User: What is the target, and where does this 68-residue minibinder sit on it?

Target: MSRAWIAVASAEHVRIGREGGFMQVNHGKEAPLRRLQPGDRVAYYSPHERIRNGAPVQAFTALGIVAEGPVYQGSMSAGFQPFRRDVRWLPARDAPIRPLLAQLSFGGPGWGARFRYGLFEVTAADMDLIAAAMAD

Starting binder: MSLFDAGGLVTDEDFREALEIMAKALKKGKITESEYYQKKKRVIDARLNKDPERFFEIVREYKKAYGN

Folding the sequences together gives this model.
Amino acid sequence: MSRAWIAVASAEHVRIGREGGFMQVNHGKEAPLRRLQPGDRVAYYSPHERIRNGAPVQAFTALGIVAEGPVYQGSMSAGFQPFRRDVRWLPARDAPIRPLLAQLSFGGPGWGARFRYGLFEVTAADMDLIAAAMAD
Amino acid sequence: MSLFDAGGLVTDEDFREALEIMAKALKKGKITESEYYQKKKRVIDARLNKDPERFFEIVREYKKAYGN
């Protein structure tokens, strides 16, 4: 039984994750990644190009399948130790969210508040809509 | 693109190639799965730290050890 998830990151960080075959969420937190299972679908939503001073993007910027393998931990500068999980990122183009809101189950008033969670589950129908919008 | 910019930056292709060294080493049985993730994380950390000197130091180490 696979689930579907939206994760949140800047477009810059999403591009690095796409090239590296991994994901991070919630500034490197472990617990959200433990909710994922291999075979789950993940779409990244990017509010901005960069965390600081980034231009608005407001689009889905990656689409993938959670890969086999463990949650593993990095060791970066200033003692930052983000957790990561591998993902098989699929070919996909950016898809703006606003044209999709009327059809998304979470697209009603206040939809942006959910993205503060950093990772949240969505329906298969929501993910199918997102995937179709990201298809060439 | 200046020589400083080219020499001071990690491109997406550089990153992909570095990770492929470890993926190939794992597939050939030269490293264990645990070793693979430990080595992979070092490359990712350097890329995310925007530390090109460290990144290429790691890549050179890996090419010497596993690049055949």

Expert: The target is the UPF0310 protein DDE23_23575 from Paracoccaceae. Its site includes a helix bearing E12, I16, E19 and G20, the nearby F22, a loop running from E68 to M76, and the strand residues R84 and D86. The binder's first helix lies against the target helix, while its second also reaches the loop and strand. All structures and binding outcomes here are predictions from modelled complexes, not measurements.

User: Does the binder's D45→N variant retain less predicted affinity than the starting design?

Expert: Yes, far less. In the second helix, D45 rests against target G74, S75 and M76, hydrogen-bonds to the backbone of that serine and forms a salt bridge with target R84. Asparagine has a similar shape but no charge, and the candidate has no reliable pose, which suggests that the charge matters.

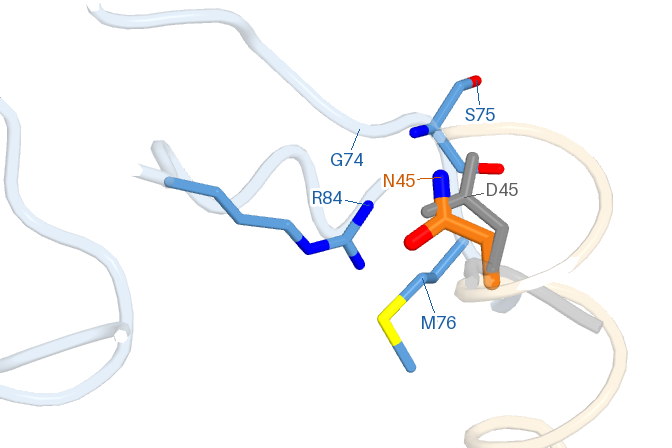
D45→N overlaid on the earlier pose, with the old side chain gray, the new one orange, and target G74, S75, M76 and R84 blue. The close-ups each come from a single predicted structure, whose polar contacts are dashed; the text counts only contacts that most of the models share.

User: Would K50→R bind weaker than the start, or stronger?

Expert: Weaker, by prediction. K50, in the loop after the binder's second helix, pairs with target E12. Arginine keeps the positive charge, yet the binder's placement becomes uncertain. Its broader tip may suit this spot less well.

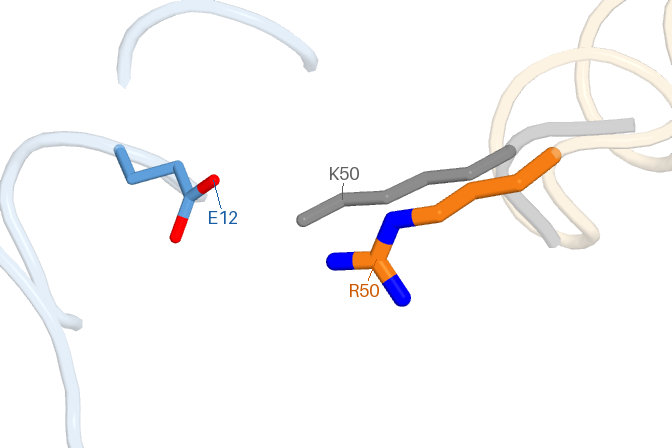
K50→R beside target E12.

User: Can you tell me if R16→K makes this a weaker binder?

Expert: Yes, a far weaker one in the predictions. R16, in the first helix, lies against target E19 and forms a salt bridge with it. Lysine yields no dependable pose, so arginine's reach and flat, hydrogen-bonding tip may count as well as its charge.

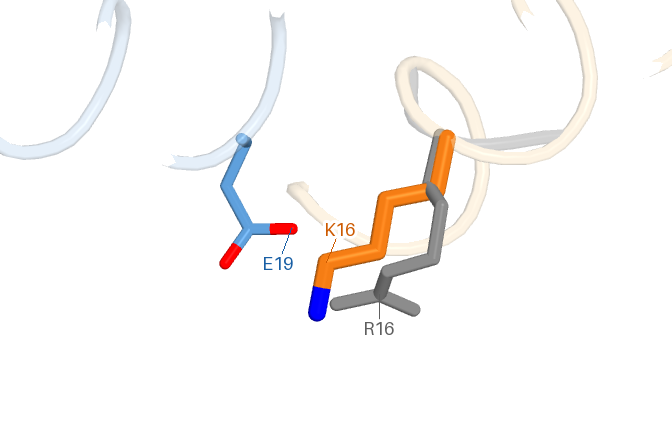
R16→K overlaid on the earlier pose, beside target E19.

User: Does Y37→E retain less affinity than the start?

Expert: Yes, it is predicted to retain much less. Y37, in the second helix, sits against target P70 and Y72. Glutamate removes the ring and brings a negative charge near target E68 and D86. Either could explain why no clear pose emerges.

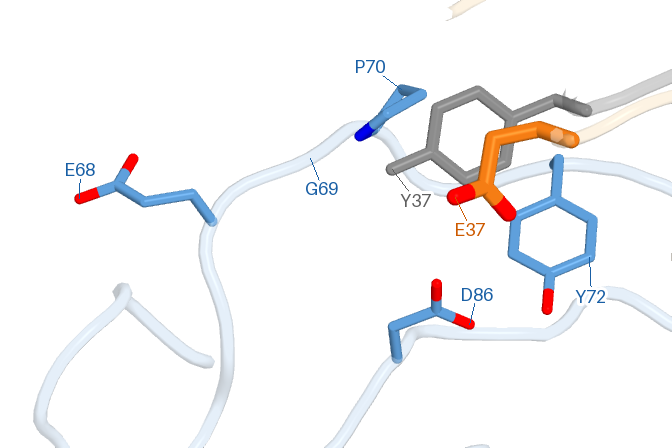
Y37→E overlaid on the earlier pose, near target E68, P70, Y72 and D86.

User: Would F15→Y/D45→T bind weaker or stronger?

Expert: Far weaker, the predictions say, with no settled placement. F15, in the first helix, nestles among target I16, E19, G20 and F22, where tyrosine adds a polar hydroxyl. Threonine gives up D45's salt bridge to target R84. The two effects cannot be separated here.

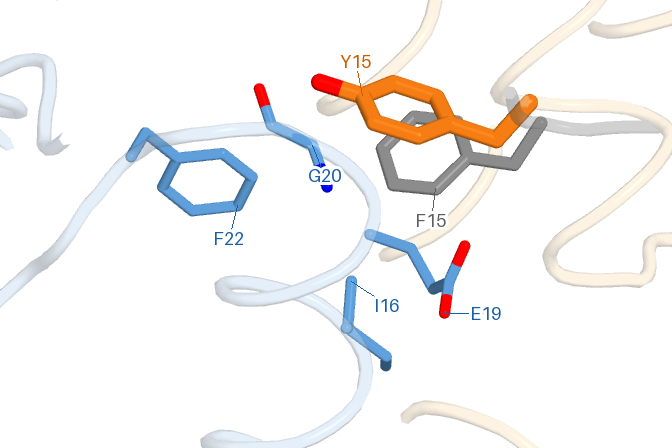
F15→Y overlaid on the earlier pose, among target I16, E19, G20 and F22.

User: Does F15→V on its own make a weaker binder?

Expert: Yes, modelled binding is far weaker, and the pose is uncertain. Valine is hydrophobic but short and branched, so it probably cannot cover the patch from target I16 to F22 as the phenyl ring does.

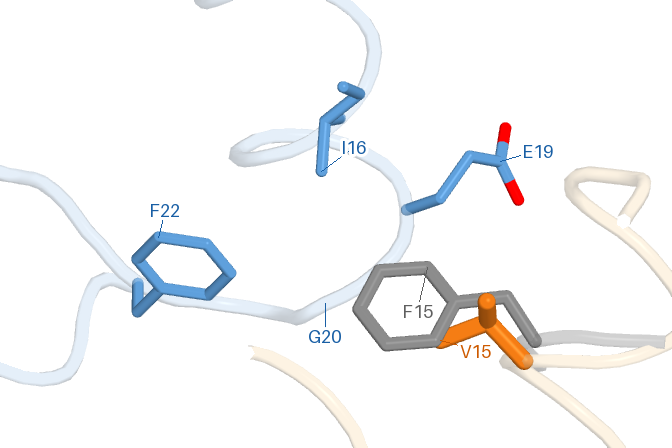
F15→V overlaid on the earlier pose, with target I16, E19, G20 and F22.

User: Does E20→R/R47→L retain less affinity?

Expert: Yes, far less is predicted. Binder E20, in the first helix, has no lasting target contact, while R47, in the second, leans on target I16. One mutation reverses a charge and the other removes one. The candidate cannot be placed reliably, and the contacts do not show why.

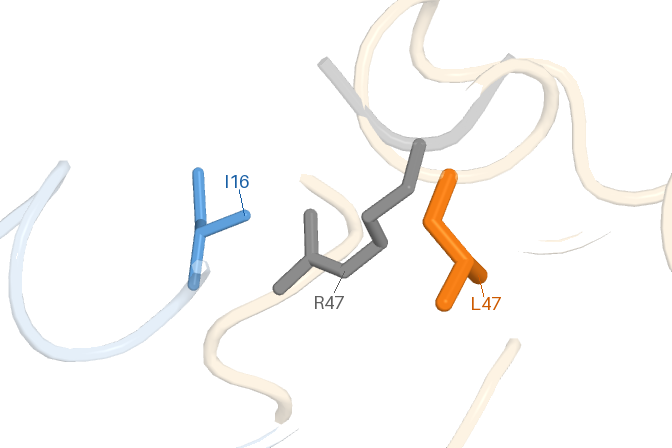
R47→L beside target I16.

User: Would Y37→R/N49→K bind weaker or stronger?

Expert: Much weaker is the expectation, with no trustworthy pose. Arginine replaces the ring that meets target P70 and Y72. N49, at the end of the second helix, touches target M76 and hydrogen-bonds to target S77, which a long lysine may not manage. Either mutation could be responsible.

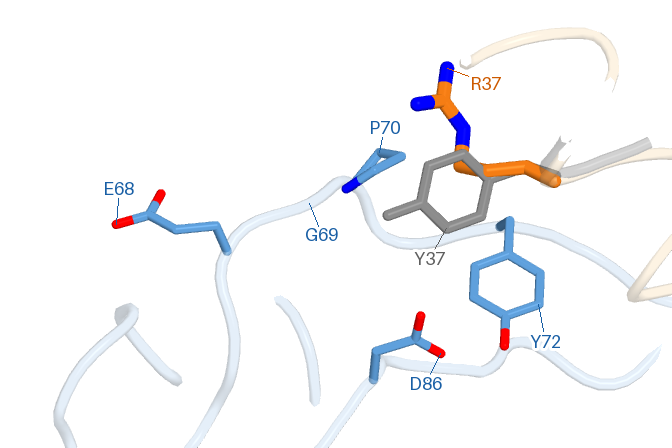
Y37→R overlaid on the earlier pose, near target E68, P70, Y72 and D86.

User: I wonder whether R47→L alone makes the starting design a weaker binder.

Expert: Yes, far weaker as modelled, so the loss does not require E20→R. Leucine could in principle rest against target I16 as arginine does, yet no firm pose results. That contact alone does not explain the outcome.

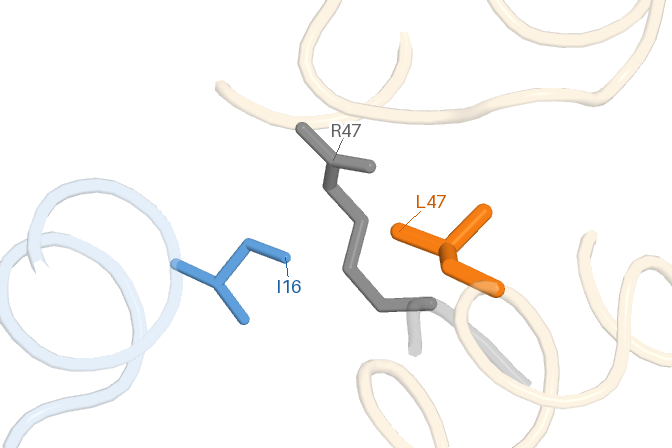
R47→L next to target I16.

User: Does R16→N retain less affinity?

Expert: Yes, computed affinity falls steeply, and the binder's position is unresolved. Short, neutral asparagine cannot form R16's salt bridge with target E19. Together with R16→K, this suggests that the position needs both the charge and the shape of arginine.

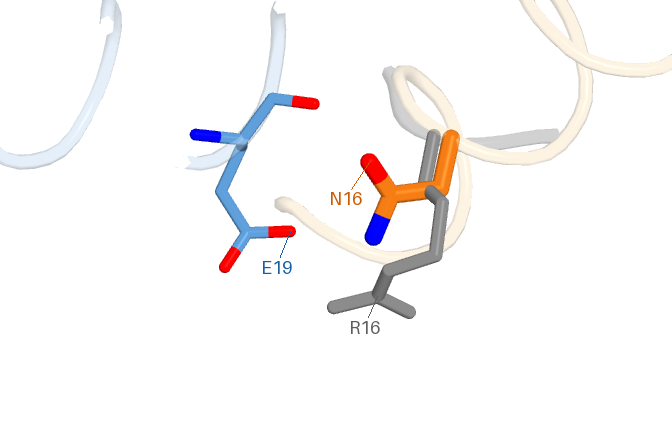
R16→N overlaid on the earlier pose, beside target E19.

User: Would I44→V/R47→L bind weaker or stronger?

Expert: Far weaker, according to the predictions, and without a reliable pose. I44, in the second helix, fits against target F22, Y72 and R84, and valine trims it by one carbon. Since R47→L is already costly in this background, valine's own effect is unknown.

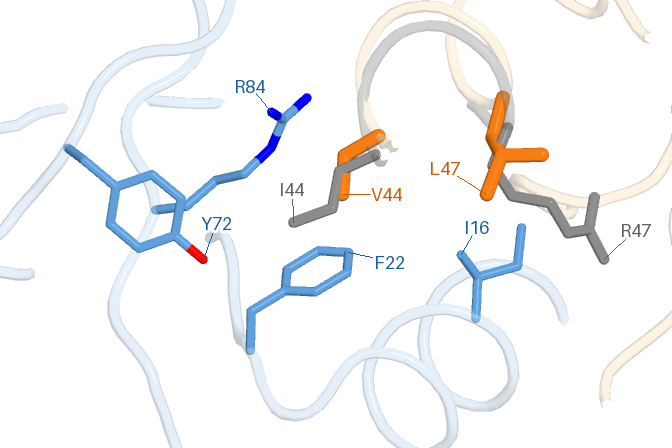
I44→V/R47→L overlaid on the earlier pose, with target I16, F22, Y72 and R84.

User: Can you tell me if M22→L/K41→S makes a weaker binder?

Expert: Not weaker; it is predicted to be far stronger, and it becomes the best design so far. K41, in the second helix, lies along target Y72 and G74, whereas serine hydrogen-bonds to target R84 and the backbone of target Q73. Binder N49 trades its bonds to target S77 for one to the backbone of target M76, and binder L48 leaves target F22.

A small, neutral side chain plausibly suits the space beside target R84 better than a long, positive one. Binder position 22, in the first helix, makes no steady target contact either way, but leucine could affect the binder's own packing, so the credit goes to the pair. Both mutations carry forward.

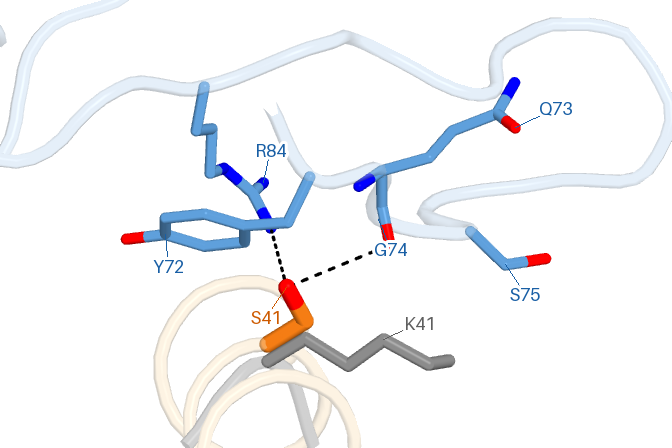
K41→S with target Y72, Q73, G74, S75 and R84.

User: Does I44→M/R47→T retain less affinity than this new best design?

Expert: Yes, far less in the model, and the pose shifts. Methionine meets target G20 instead of target F22 and R84, and threonine loses R47's contact with target I16. Binder F15 also leaves that isoleucine, and binder D12 leaves target E19. Binder Y37, D45 and L48 gain contacts with target G69, M76 and E19 respectively, but these apparently do not compensate.

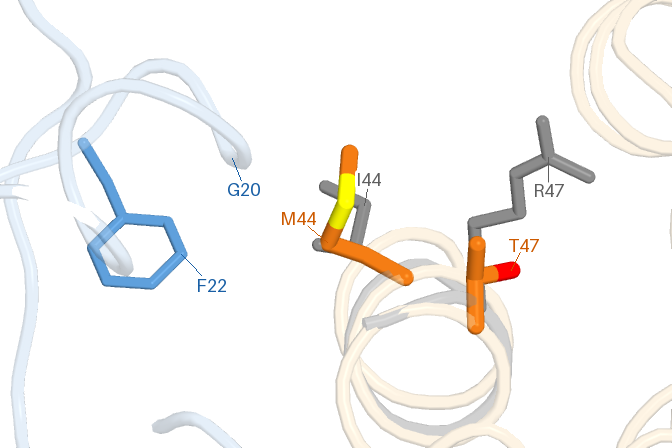
I44→M/R47→T with target G20 and F22, the old binder overlaid on the new pose.

User: Would I44→L alone bind weaker than the best design so far, or stronger?

Expert: Far weaker, by prediction. Leucine keeps target F22 but exchanges target R84 for target G20. Again binder F15 loses target I16 and binder D12 leaves target E19. Binder L48 now touches target E19 and F22, and binder K50 gains a salt bridge to that glutamate. Leucine matches isoleucine in size, so the branching probably matters for seating the helix.

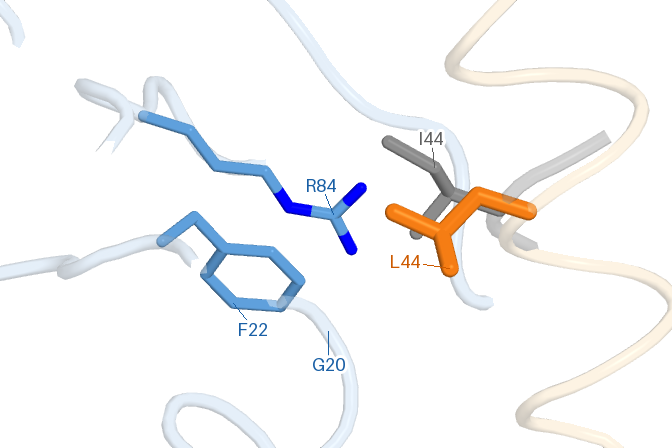
I44→L with target G20, F22 and R84, the old binder overlaid on the new pose.

User: Does K40→E/K50→A make a weaker binder?

Expert: Yes, a far weaker one is expected, with no clear placement. K40, in the second helix, pairs with target D86 and hydrogen-bonds to the backbone of target G20. Glutamate would set acid against acid there, while alanine removes K50's salt bridge to target E12. Both may contribute.

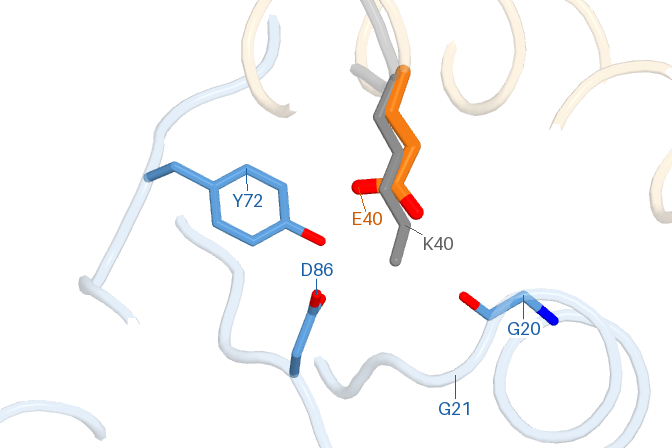
K40→E overlaid on the earlier pose, with target G20, G21, Y72 and D86.

User: Does Y37→R/I44→L retain less affinity?

Expert: Yes, predicted affinity is much lower. The mutations alter the side chains facing target P70 and Y72, and target F22 and R84, and the pose is no longer dependable. I44→L is damaging alone, so arginine's share is unclear.

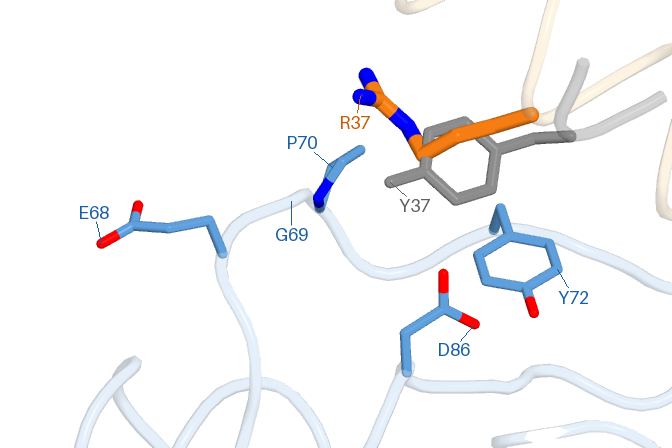
Y37→R near target E68, P70, Y72 and D86.

User: Would R47→L, added to the best design so far, bind weaker or stronger?

Expert: Stronger, in the predictions, so it carries forward alongside M22→L/K41→S. Leucine rests on target I16 just as arginine does, and a nonpolar side chain is a natural partner there. Yet the same mutation fares far worse in the starting design. Its benefit evidently depends on M22→L/K41→S, perhaps because that pair seats the binder more securely, though the contacts do not establish this.

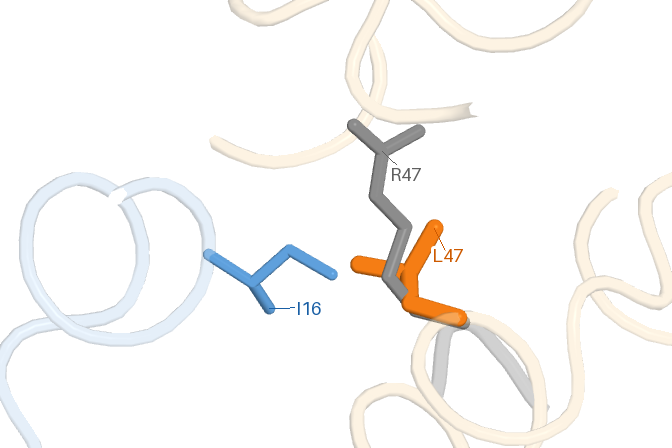
R47→L alongside target I16.

User: Can you tell me if D5→E/S41→E makes that design a weaker binder?

Expert: Yes, far weaker as computed, with an uncertain pose. D5, in the binder's opening loop, only grazes target E12 and R50, while S41 hydrogen-bonds to target R84. Glutamate might attract that arginine but, like lysine, may be too long for the space. D5→E cannot be ruled out as a cause.

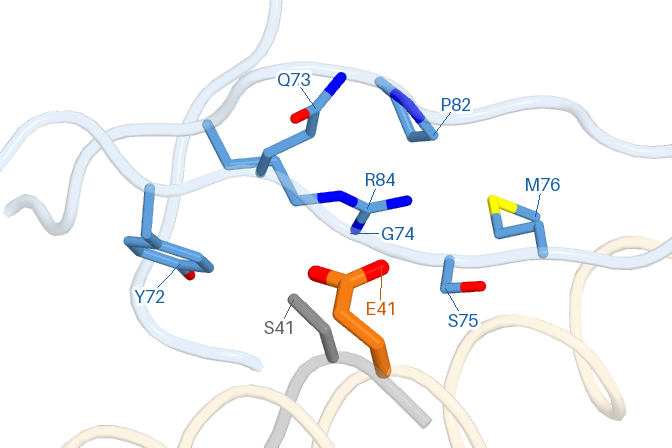
S41→E with target Y72, Q73, G74, S75 and R84.

User: Does R16→E/Y37→R retain less affinity than the best design so far?

Expert: Yes, it is predicted to retain far less, and it has no convincing pose. Glutamate would turn R16's attraction to target E19 into repulsion, while arginine removes the ring against target P70 and Y72. Both readings fit earlier candidates, but neither is isolated here.

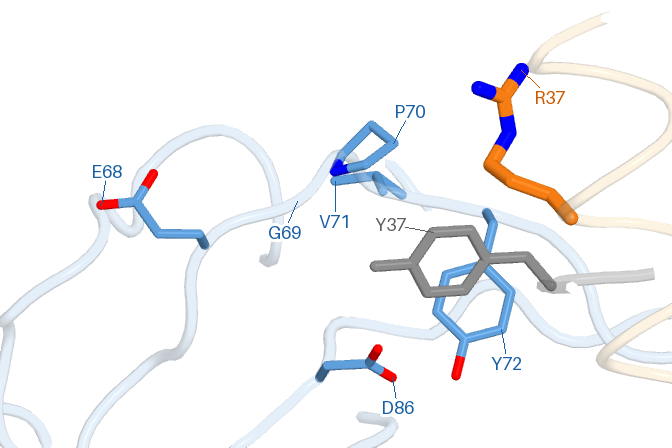
Y37→R with target E68, P70, V71, Y72 and D86.

User: Which design ranks best overall?

Expert: The one carrying M22→L/K41→S/R47→L, which has a confidently modelled interface and far stronger predicted binding than the start.

Final binder: MSLFDAGGLVTDEDFREALEILAKALKKGKITESEYYQKKSRVIDALLNKDPERFFEIVREYKKAYGN

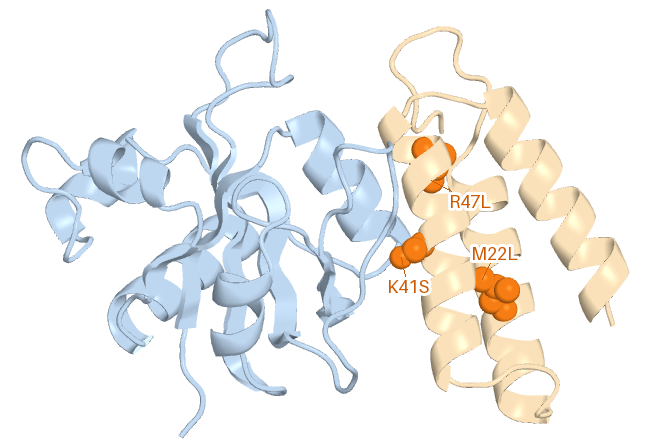
The whole final complex, with the target pale blue, the binder pale orange and the side chains of M22→L/K41→S/R47→L as orange spheres.

User: What does this target want from a binder?

Expert: The predictions favor a closely fitted hydrophobic centre. Binder F15 covers target I16, E19 and G20, binder I44 meets target F22 and R84, and the ring of binder Y37 lies on target P70 and Y72. Binder L19, L47 and L48 extend this surface, although leucine at 47 helps only in the design carrying M22→L/K41→S.

Around that centre, they favor matched charges: binder R16 with target E19, binder K40 with target D86, binder D45 with target R84, and binder K50 with target E12. A small hydrogen-bonding residue appears to suit binder position 41, and binder N49 bonds to the backbone of target M76.

They argue against removing or reversing those charges, replacing the rings at binder positions 15 and 37, and probably long charged side chains at 41. Even conservative mutations call for caution, since R16→K, I44→L, D45→N and K50→R each lower predicted affinity.